# Substitutions in a minibinder against a Daejeonella lutea protein

The starting design is a 91-residue minibinder modelled with its strands and neighbouring loops against the target's sheet and an adjoining loop, while its second helix reaches another loop. The target is the peptidase propeptide and YPEB domain-containing protein of Daejeonella lutea, or possibly one domain of it. Every structure and binding effect described here is computed, not measured.

Target: MYLKSLLFLLLSPFFITNQSVITLSEMERSISIDSKEFEKMVQPKGFKLSASFKDPIREDRDISFYDKGETAKEYASIKKSSHNGRVVSIEYSSYDQKEHENLIKQALSSGYRRISDVTPTYEQGQLIVSPSSFVDFQGNKTYITVVSDQLISTKIGL

Starting design: MIREVLKDALRRAVSDVEPVDDSDDLRTYEVETDDVKVKVFVPPHVDGGPRRLFIVIFERTADGELEPIEEFSLTLDDARALLELLREELA

Predicted starting complex, target first:
């Protein structure tokens, strides 16, 4: 009785202490894993599968969406793109400007370097980080961070 | 014009989503002119969040082939908002 309660207590703080919904390191680790391992990473954070289908444009690709939160302040989503069952791109979207800025800072401090004069596209090794934002049709500013495999992502069309 | 084609494709998809929510296949709605095609995909809904539409816009190149130039997703609510905005803009 005591041991089970103590073990549960030790695990609970571990799952709750994350200040960011997702870190750049977690997005990087998502590349090249399968869907089962990806879900194992993001479901404890509150993401639930909301759509999954074969990419109608690109052969051997799958697209999945995962959503979190019920209010705009809490809302976040992930678009996962896979090629032959392996993740090649993760697009993270939220309304949290500070989180978005922190993801960009993590990329810069980790050694990503800008590779485009036109768009804010950053590269380190075989990974690309592409931050962006837009105002949606309801007037809300949405912040987007894409982490993708450089060799495969050019075929997806960032 | 892209906006007119997008409006028509969205209207078809949005009007069908509520009556046929039990499909487990990816449904496709498309409108094409000589220069532009818009495809709206309605994936099966899963109880993880809002229902989504996936949109791809194609433009015909000089070679006559349609090439995807834009792809994005909208929640159903955002798709309805966009449809309303397009109706007002094009009226």
């Amino acid at each position: 009785m005591y041991l089970k309660s103590l073990l549960f207590l030790l695990l609970s703080p571990f799952f709750i202490t994350n200040q960011s919904v997702i870190t750049l390191s977690e997005m990087e680790r998502s590349i090249s894993i399968d869907s089962k391992e990806f879900e194992k990473m993001v479901q404890p954070k509150g993401f639930k599968l909301s759509a999954s289908f074969k990419d109608p444009i690109r052969e051997d690709r799958d697209i999945s969406f995962y959503d979190k939160g019920e209010t705009a302040k809490e809302y976040a989503s992930i678009k996962k793109s896979s090629h032959n069952g392996r993740v090649v791109s993760i697009e993270y979207s939220s309304y949290d400007q500070k989180e978005h800025e922190n993801l960009i800072k993590q990329a810069l401090s980790s050694g990503y370097r800008r590779i485009s004069d036109v768009t804010p596209t950053y590269e380190q090794g075989q990974l690309i980080v592409s931050p962006s934002s837009f105002v949606d049709f309801q007037g809300n500013k949405t912040y987007i961070t894409v982490v993708s495999d450089q060799l495969i992502s050019t075929k997806i069309g960032l | 014009m892209i906006r007119e084609v997008l409006k028509d494709a969205l209207r078809r998809a949005v009007s069908d989503v509520e009556p046929v929510d039990d499909s487990d296949d990816l449904r496709t709605y498309e409108v094409e002119t000589d220069d532009v095609k818009v495809k709206v995909f309605v994936p099966p809904h899963v109880d993880g969040g809002p229902r989504r539409l996936f949109i791809v816009i194609f433009e015909r190149t000089a070679d006559g082939e349609l090439e995807p130039i834009e792809e994005f997703s909208l929640t159903l609510d955002d798709a309805r908002a966009l449809l309303e905005l397009l109706r007002e803009e094009l009226a």

Each mutant is made from the running best, initially the starting design. All substitutions are in the binder.

1. Loop residue Leu26 rests on the target's Phe53 and Pro56, and strand residue Phe54 touches both, plus target Ile63. How does Leu26Tyr with Phe54Ala compare with the running best? Its predicted affinity falls far short, and no reliable pose emerges. Removing the ring at 54 probably leaves a hydrophobic gap, but either substitution could be responsible.

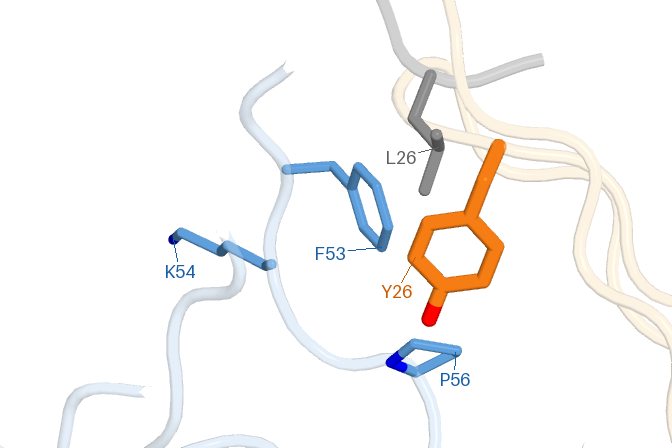
Leu26Tyr near target Phe53, Lys54 and Pro56, with the old side chain gray, the new one orange and target residues blue. Each close-up shows one of several predicted models, with close polar atoms joined by dashes; the description keeps to bonds found in a majority of the models.

2. Glu71, on the fourth strand, forms salt bridges with the target's Arg58 and Lys79. Would Glu71Asn be worth keeping? No, predicted binding declines sharply, and the binder cannot be placed with confidence. Asparagine is shorter and neutral, so it presumably cannot replace the attraction to these positive residues.

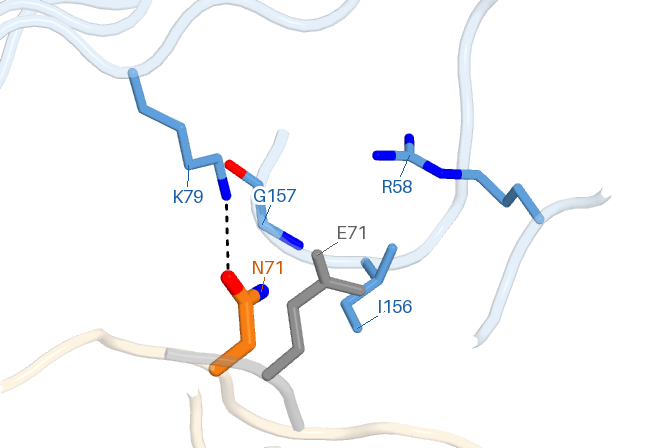
Glu71Asn with target Arg58, Lys79, Ile156 and Gly157.

3. On the binder's strands, Phe58 lies against target Ile57 and Ser73 against target Phe65. Good or bad for binding: Phe58Met with Ser73Lys? Very bad, by prediction, with no dependable pose. Methionine gives up a flat ring and lysine brings a long, charged chain toward an aromatic surface; either might be the cause.

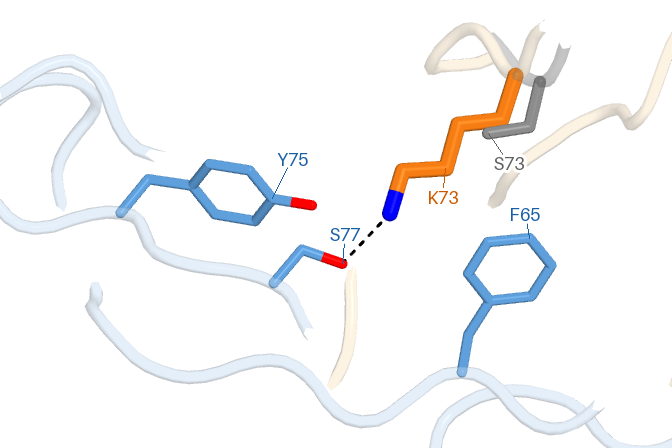
Ser73Lys with target Phe65, Tyr75 and Ser77.

4. Leu26 covers the target's Phe53 and Pro56. Should Leu26Gln alone bind worse than the running best? Yes, it is expected to bind far worse, and its placement is uncertain. A polar amide is probably a poor substitute for leucine against these two nonpolar rings.

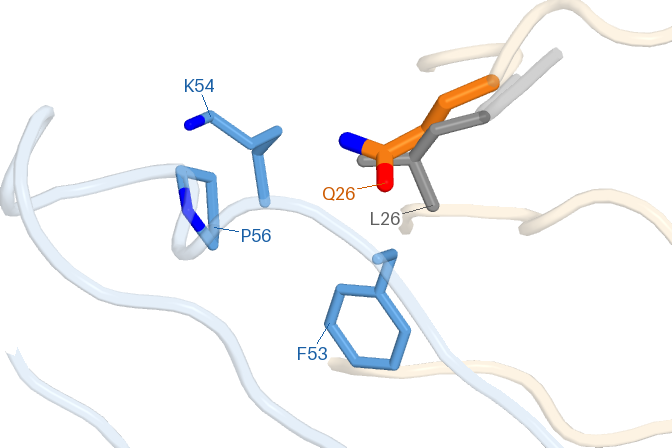
Leu26Gln beside target Phe53, Lys54 and Pro56.

5. Phe41, on the second strand, touches target Pro56, while Leu85, on the second helix, has no lasting target contact. How does Phe41Tyr with Leu85Phe compare? It outperforms the running best in predicted affinity, and both substitutions carry forward. Tyr41 stays on Pro56, and Phe85 and the binder's Ala81 now meet target Phe137. The binder's Leu74 leaves that ring, and hydrogen bonds from its Gly48 to target Leu49 and its Asp78 to target Gln138 disappear. New aromatic packing may outweigh these losses, though neither substitution is tested alone.

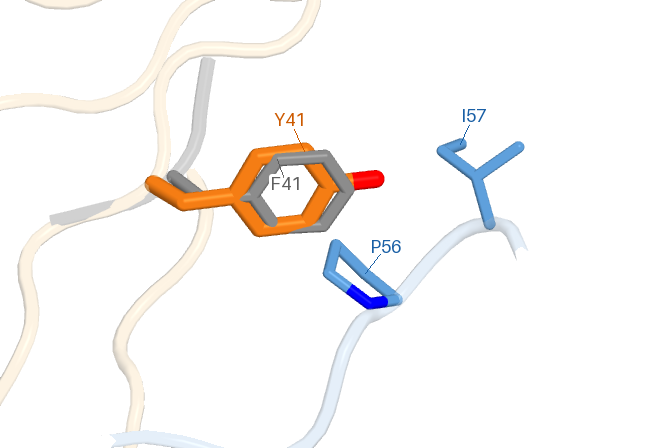
Phe41Tyr with target Pro56 and Ile57.

6. Glu71 pairs with the target's Arg58 and Lys79, and Phe85 leans on target Phe137. If Glu71Arg and Phe85Gln were adopted together, would they be worth keeping? No, modelled binding drops steeply and no convincing complex forms. Charge repulsion at 71 and lost ring packing at 85 are both plausible, and this mutant cannot separate them.

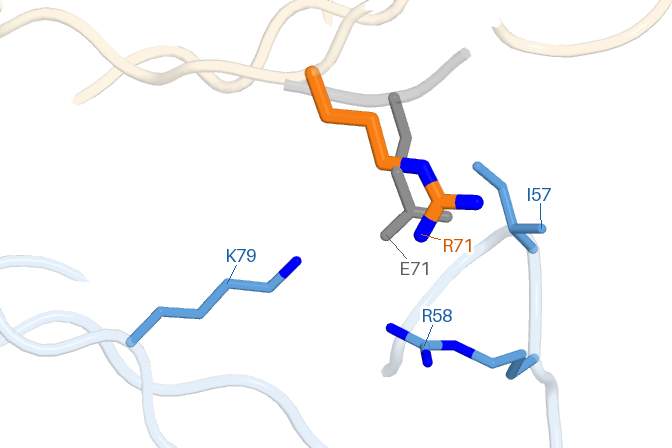
Glu71Arg with target Ile57, Arg58 and Lys79.

7. Phe54 sits among the target's Phe53, Pro56 and Ile63. Is Phe54Tyr good or bad for binding? Good, according to the prediction, and it joins the running best. Tyrosine keeps those contacts, adds target Phe65 and Lys79, and hydrogen-bonds to the lysine, which loses its salt bridge with the binder's Glu71. The likely advantage is a ring that fills the hydrophobic patch while its hydroxyl serves a polar neighbour.

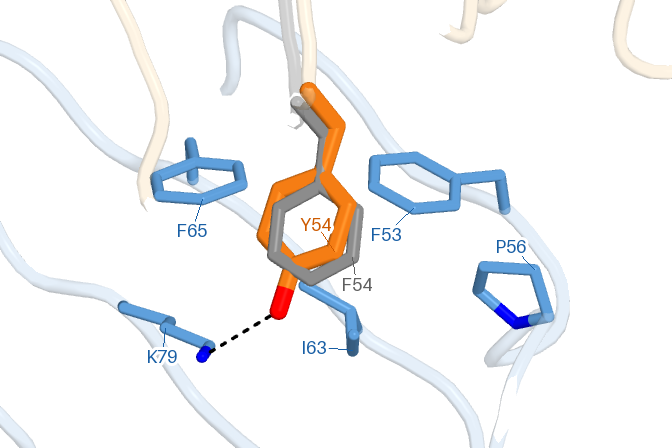
Phe54Tyr among target Phe53, Pro56, Ile63, Phe65 and Lys79.

8. Val56, on the third strand, contacts target Ile57. Should the Val56Asn mutant bind worse than the running best? Yes, much worse in the computation, which finds no trustworthy pose. Valine suits both a strand and an isoleucine partner, whereas asparagine, though similar in size, probably serves neither well.

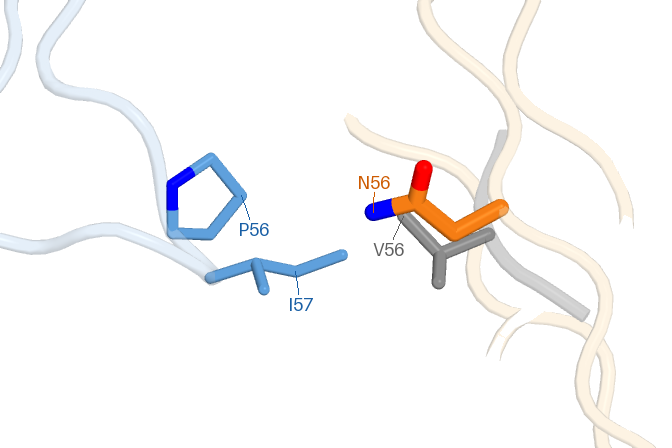
Val56Asn next to target Pro56 and Ile57.

9. Asp78, on the second helix, now only grazes target Phe137. How does Asp78Lys compare with the running best? Its predicted affinity is higher, so the substitution is kept. Lys78 forms a salt bridge with target Asp136 and a hydrogen bond with target Gln138. The starting design had its aspartate close to that same acid, so a long, positive side chain seems the more natural partner.

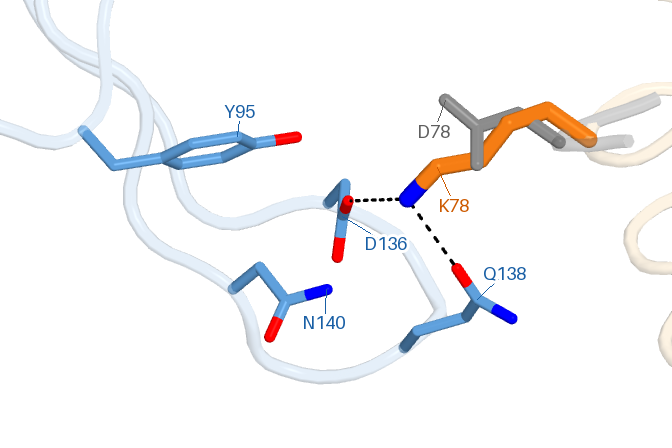
Asp78Lys with target Tyr95, Asp136, Gln138 and Asn140.

10. Loop residue Gly48 brushes the target's Lys48, while Glu71 pairs with target Arg58 and lies near the like charge of target Asp55. Would Gly48Tyr with Glu71Tyr be worth adopting? No, predicted binding suffers heavily, leaving no credible pose. Losing the acid at 71 fits the earlier failures there, although replacing a flexible glycine with a bulky ring could also disturb the loop.

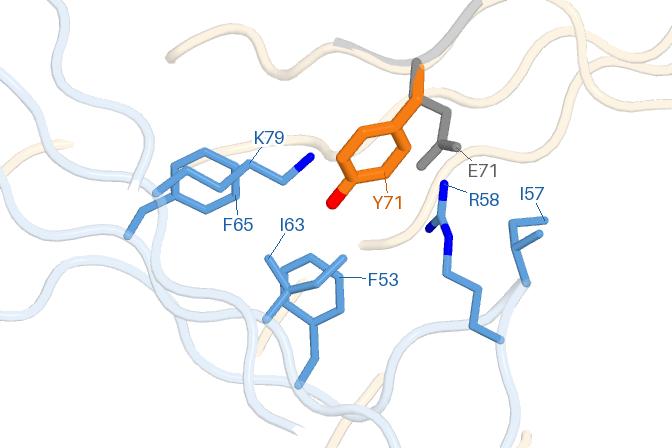
Glu71Tyr overlaid on the earlier design's pose, with target Phe53, Ile57, Arg58, Ile63, Phe65 and Lys79.

11. Asp77, on the second helix, makes no consistent contact with the target. Good or bad for binding: Asp77Ala? Neither, as modelled, so the running best stands. Alanine also stays clear of the target, which probably explains the indifference. The binder's Arg52 loses its contact with target Ala51 at no evident cost.

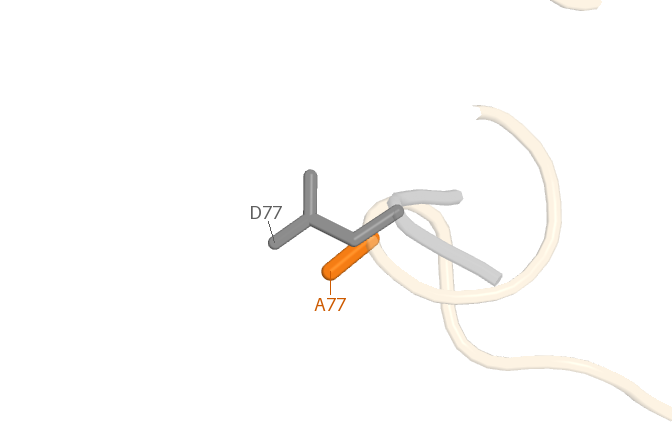
Asp77Ala, with no target residue near enough to draw.

12. Loop residue Val17 has no steady partner on the target. Should Val17Ile bind worse than the running best? No, it is predicted to bind about the same, and it is not carried forward. Isoleucine finds no partner either, so its extra carbon apparently adds nothing to the interface.

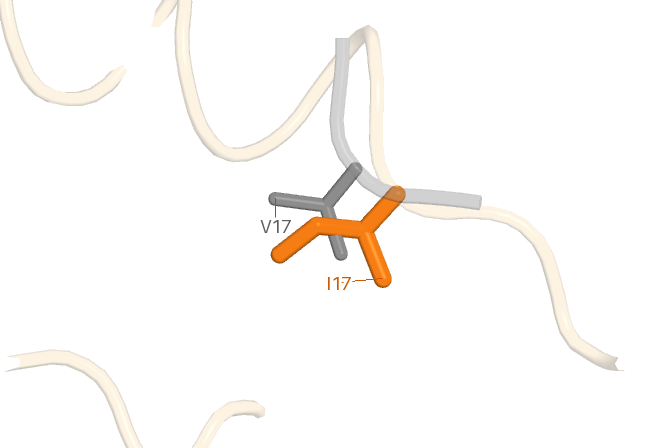
Val17Ile, with no target residue in drawing range.

13. Leu26 at this stage touches only target Phe53. How does the Leu26Trp mutant compare? It falls well short of the running best in computed affinity. Tryptophan still meets Phe53, but other contacts shift: the binder's Pro43 leaves target Ala51, and its Pro68 and Glu71 replace its Phe58 against target Ile57. The large ring may unsettle the fit. Together with the glutamine and tyrosine mutants, this suggests that position 26 needs both modest size and nonpolar character.

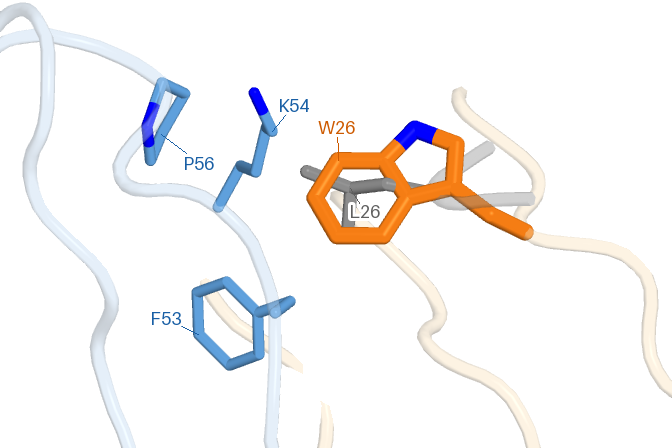
Leu26Trp beside target Phe53, Lys54 and Pro56.

14. Pro43, in a loop, nestles against the target's Ala51 and Phe53. If Pro43Gln were adopted, would it be worth keeping? No, expected binding is far weaker, and the model settles on no firm pose. Proline probably both stiffens the loop and offers a compact nonpolar face, and glutamine is ill suited to either role.

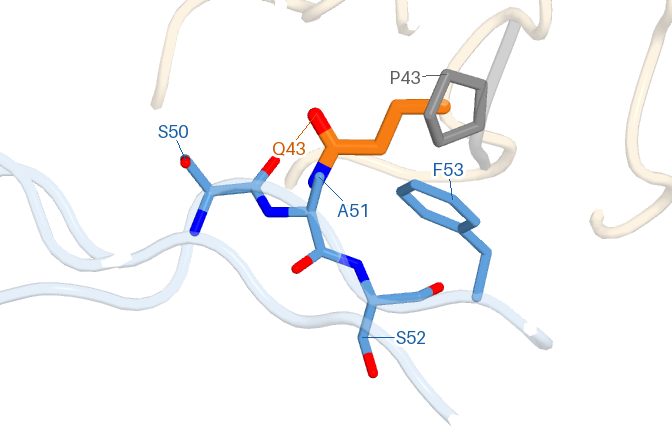
Pro43Gln overlaid on the earlier design's pose, with target Ser50, Ala51, Ser52 and Phe53.

15. Ile2, on the first helix, has no regular target contact, whereas Tyr54 touches the target's Phe53, Pro56, Ile63 and Phe65 and hydrogen-bonds to its Lys79. Is Ile2Thr with Tyr54Asn good or bad? Very bad for predicted binding, with the pose left unresolved. Losing the ring is the likelier cause, echoing the alanine mutant at 54, but an effect of Ile2Thr on the fold cannot be excluded.

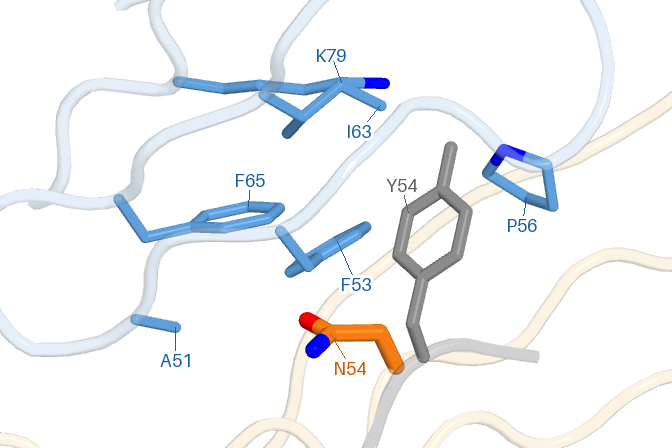
Tyr54Asn among target Ala51, Phe53, Pro56, Ile63, Phe65 and Lys79.

16. Ala81, on the second helix, touches target Phe137. Should Ala81Gln bind worse than the running best? No, about the same by prediction, and alanine stays. Glutamine keeps the contact and hydrogen-bonds to target Gln138, but the binder's Lys78 loses its salt bridge with target Asp136. The gain and loss may cancel.

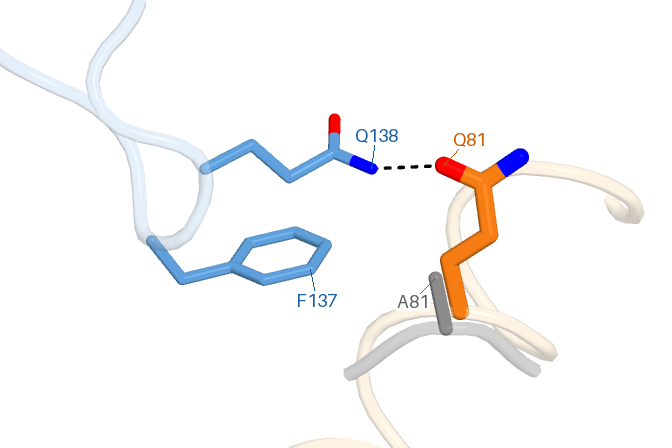
Ala81Gln with target Phe137 and Gln138.

17. With Ala81 still resting on target Phe137, how does Ala81Asp compare? It closely matches the running best in predicted affinity and is not adopted. Aspartate also touches Phe137 and hydrogen-bonds to target Gln138. The binder's Arg52 gains contact with target Ser50, while its Lys78 again loses the salt bridge. As with glutamine, one polar interaction seems to be traded for another.

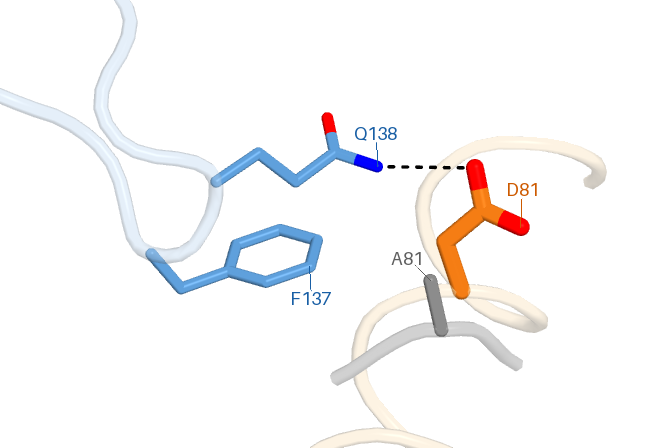
Ala81Asp with target Phe137 and Gln138.

The best design overall is mutant 9, carrying Phe41Tyr, Phe54Tyr, Asp78Lys and Leu85Phe. It is predicted to bind far better than the starting design, with a confidently modelled interface.

Final design: MIREVLKDALRRAVSDVEPVDDSDDLRTYEVETDDVKVKVYVPPHVDGGPRRLYIVIFERTADGELEPIEEFSLTLDKARALLEFLREELA

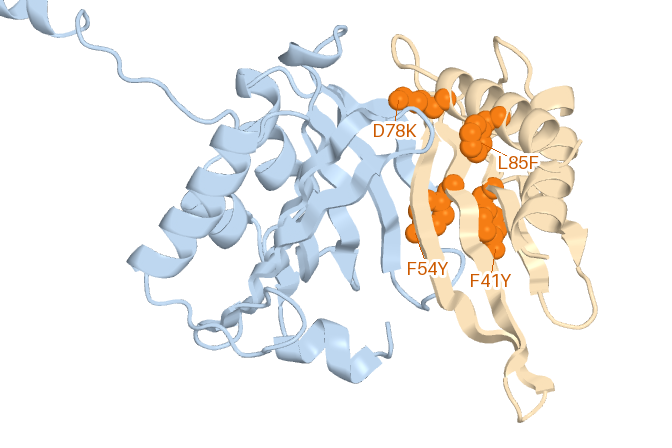
The whole final complex, with the target pale blue, the binder pale orange and side chains that differ from the start as orange spheres.

The predictions favor a binder that covers the target's hydrophobic patch of Phe53, Pro56, Ile57, Ile63 and Phe65. Binder position 54 does best with tyrosine, which also reaches target Lys79. Around it, the favored residues are nonpolar and of modest size: Leu26, Pro43 and Val56. The binder's Tyr41, Phe58 and Ser73 complete this surface, though none is tested alone. A second patch, target Phe137, takes packing from the binder's Ala81, Leu82 and Phe85.

At the edges, the predictions favor complementary charges: glutamate at binder position 71 for target Arg58, and lysine at 78 for target Asp136. The binder's Arg52 also pairs with target Asp67 but is never varied. The changes to avoid are polar amides at 26, 43, 54 or 56, a bulky ring at 26, and loss of the acid at 71. The substitutions tried at 17 and 77, away from the interface, offer no predicted gain, and neither does a hydrogen bond from 81 that comes at the cost of a salt bridge.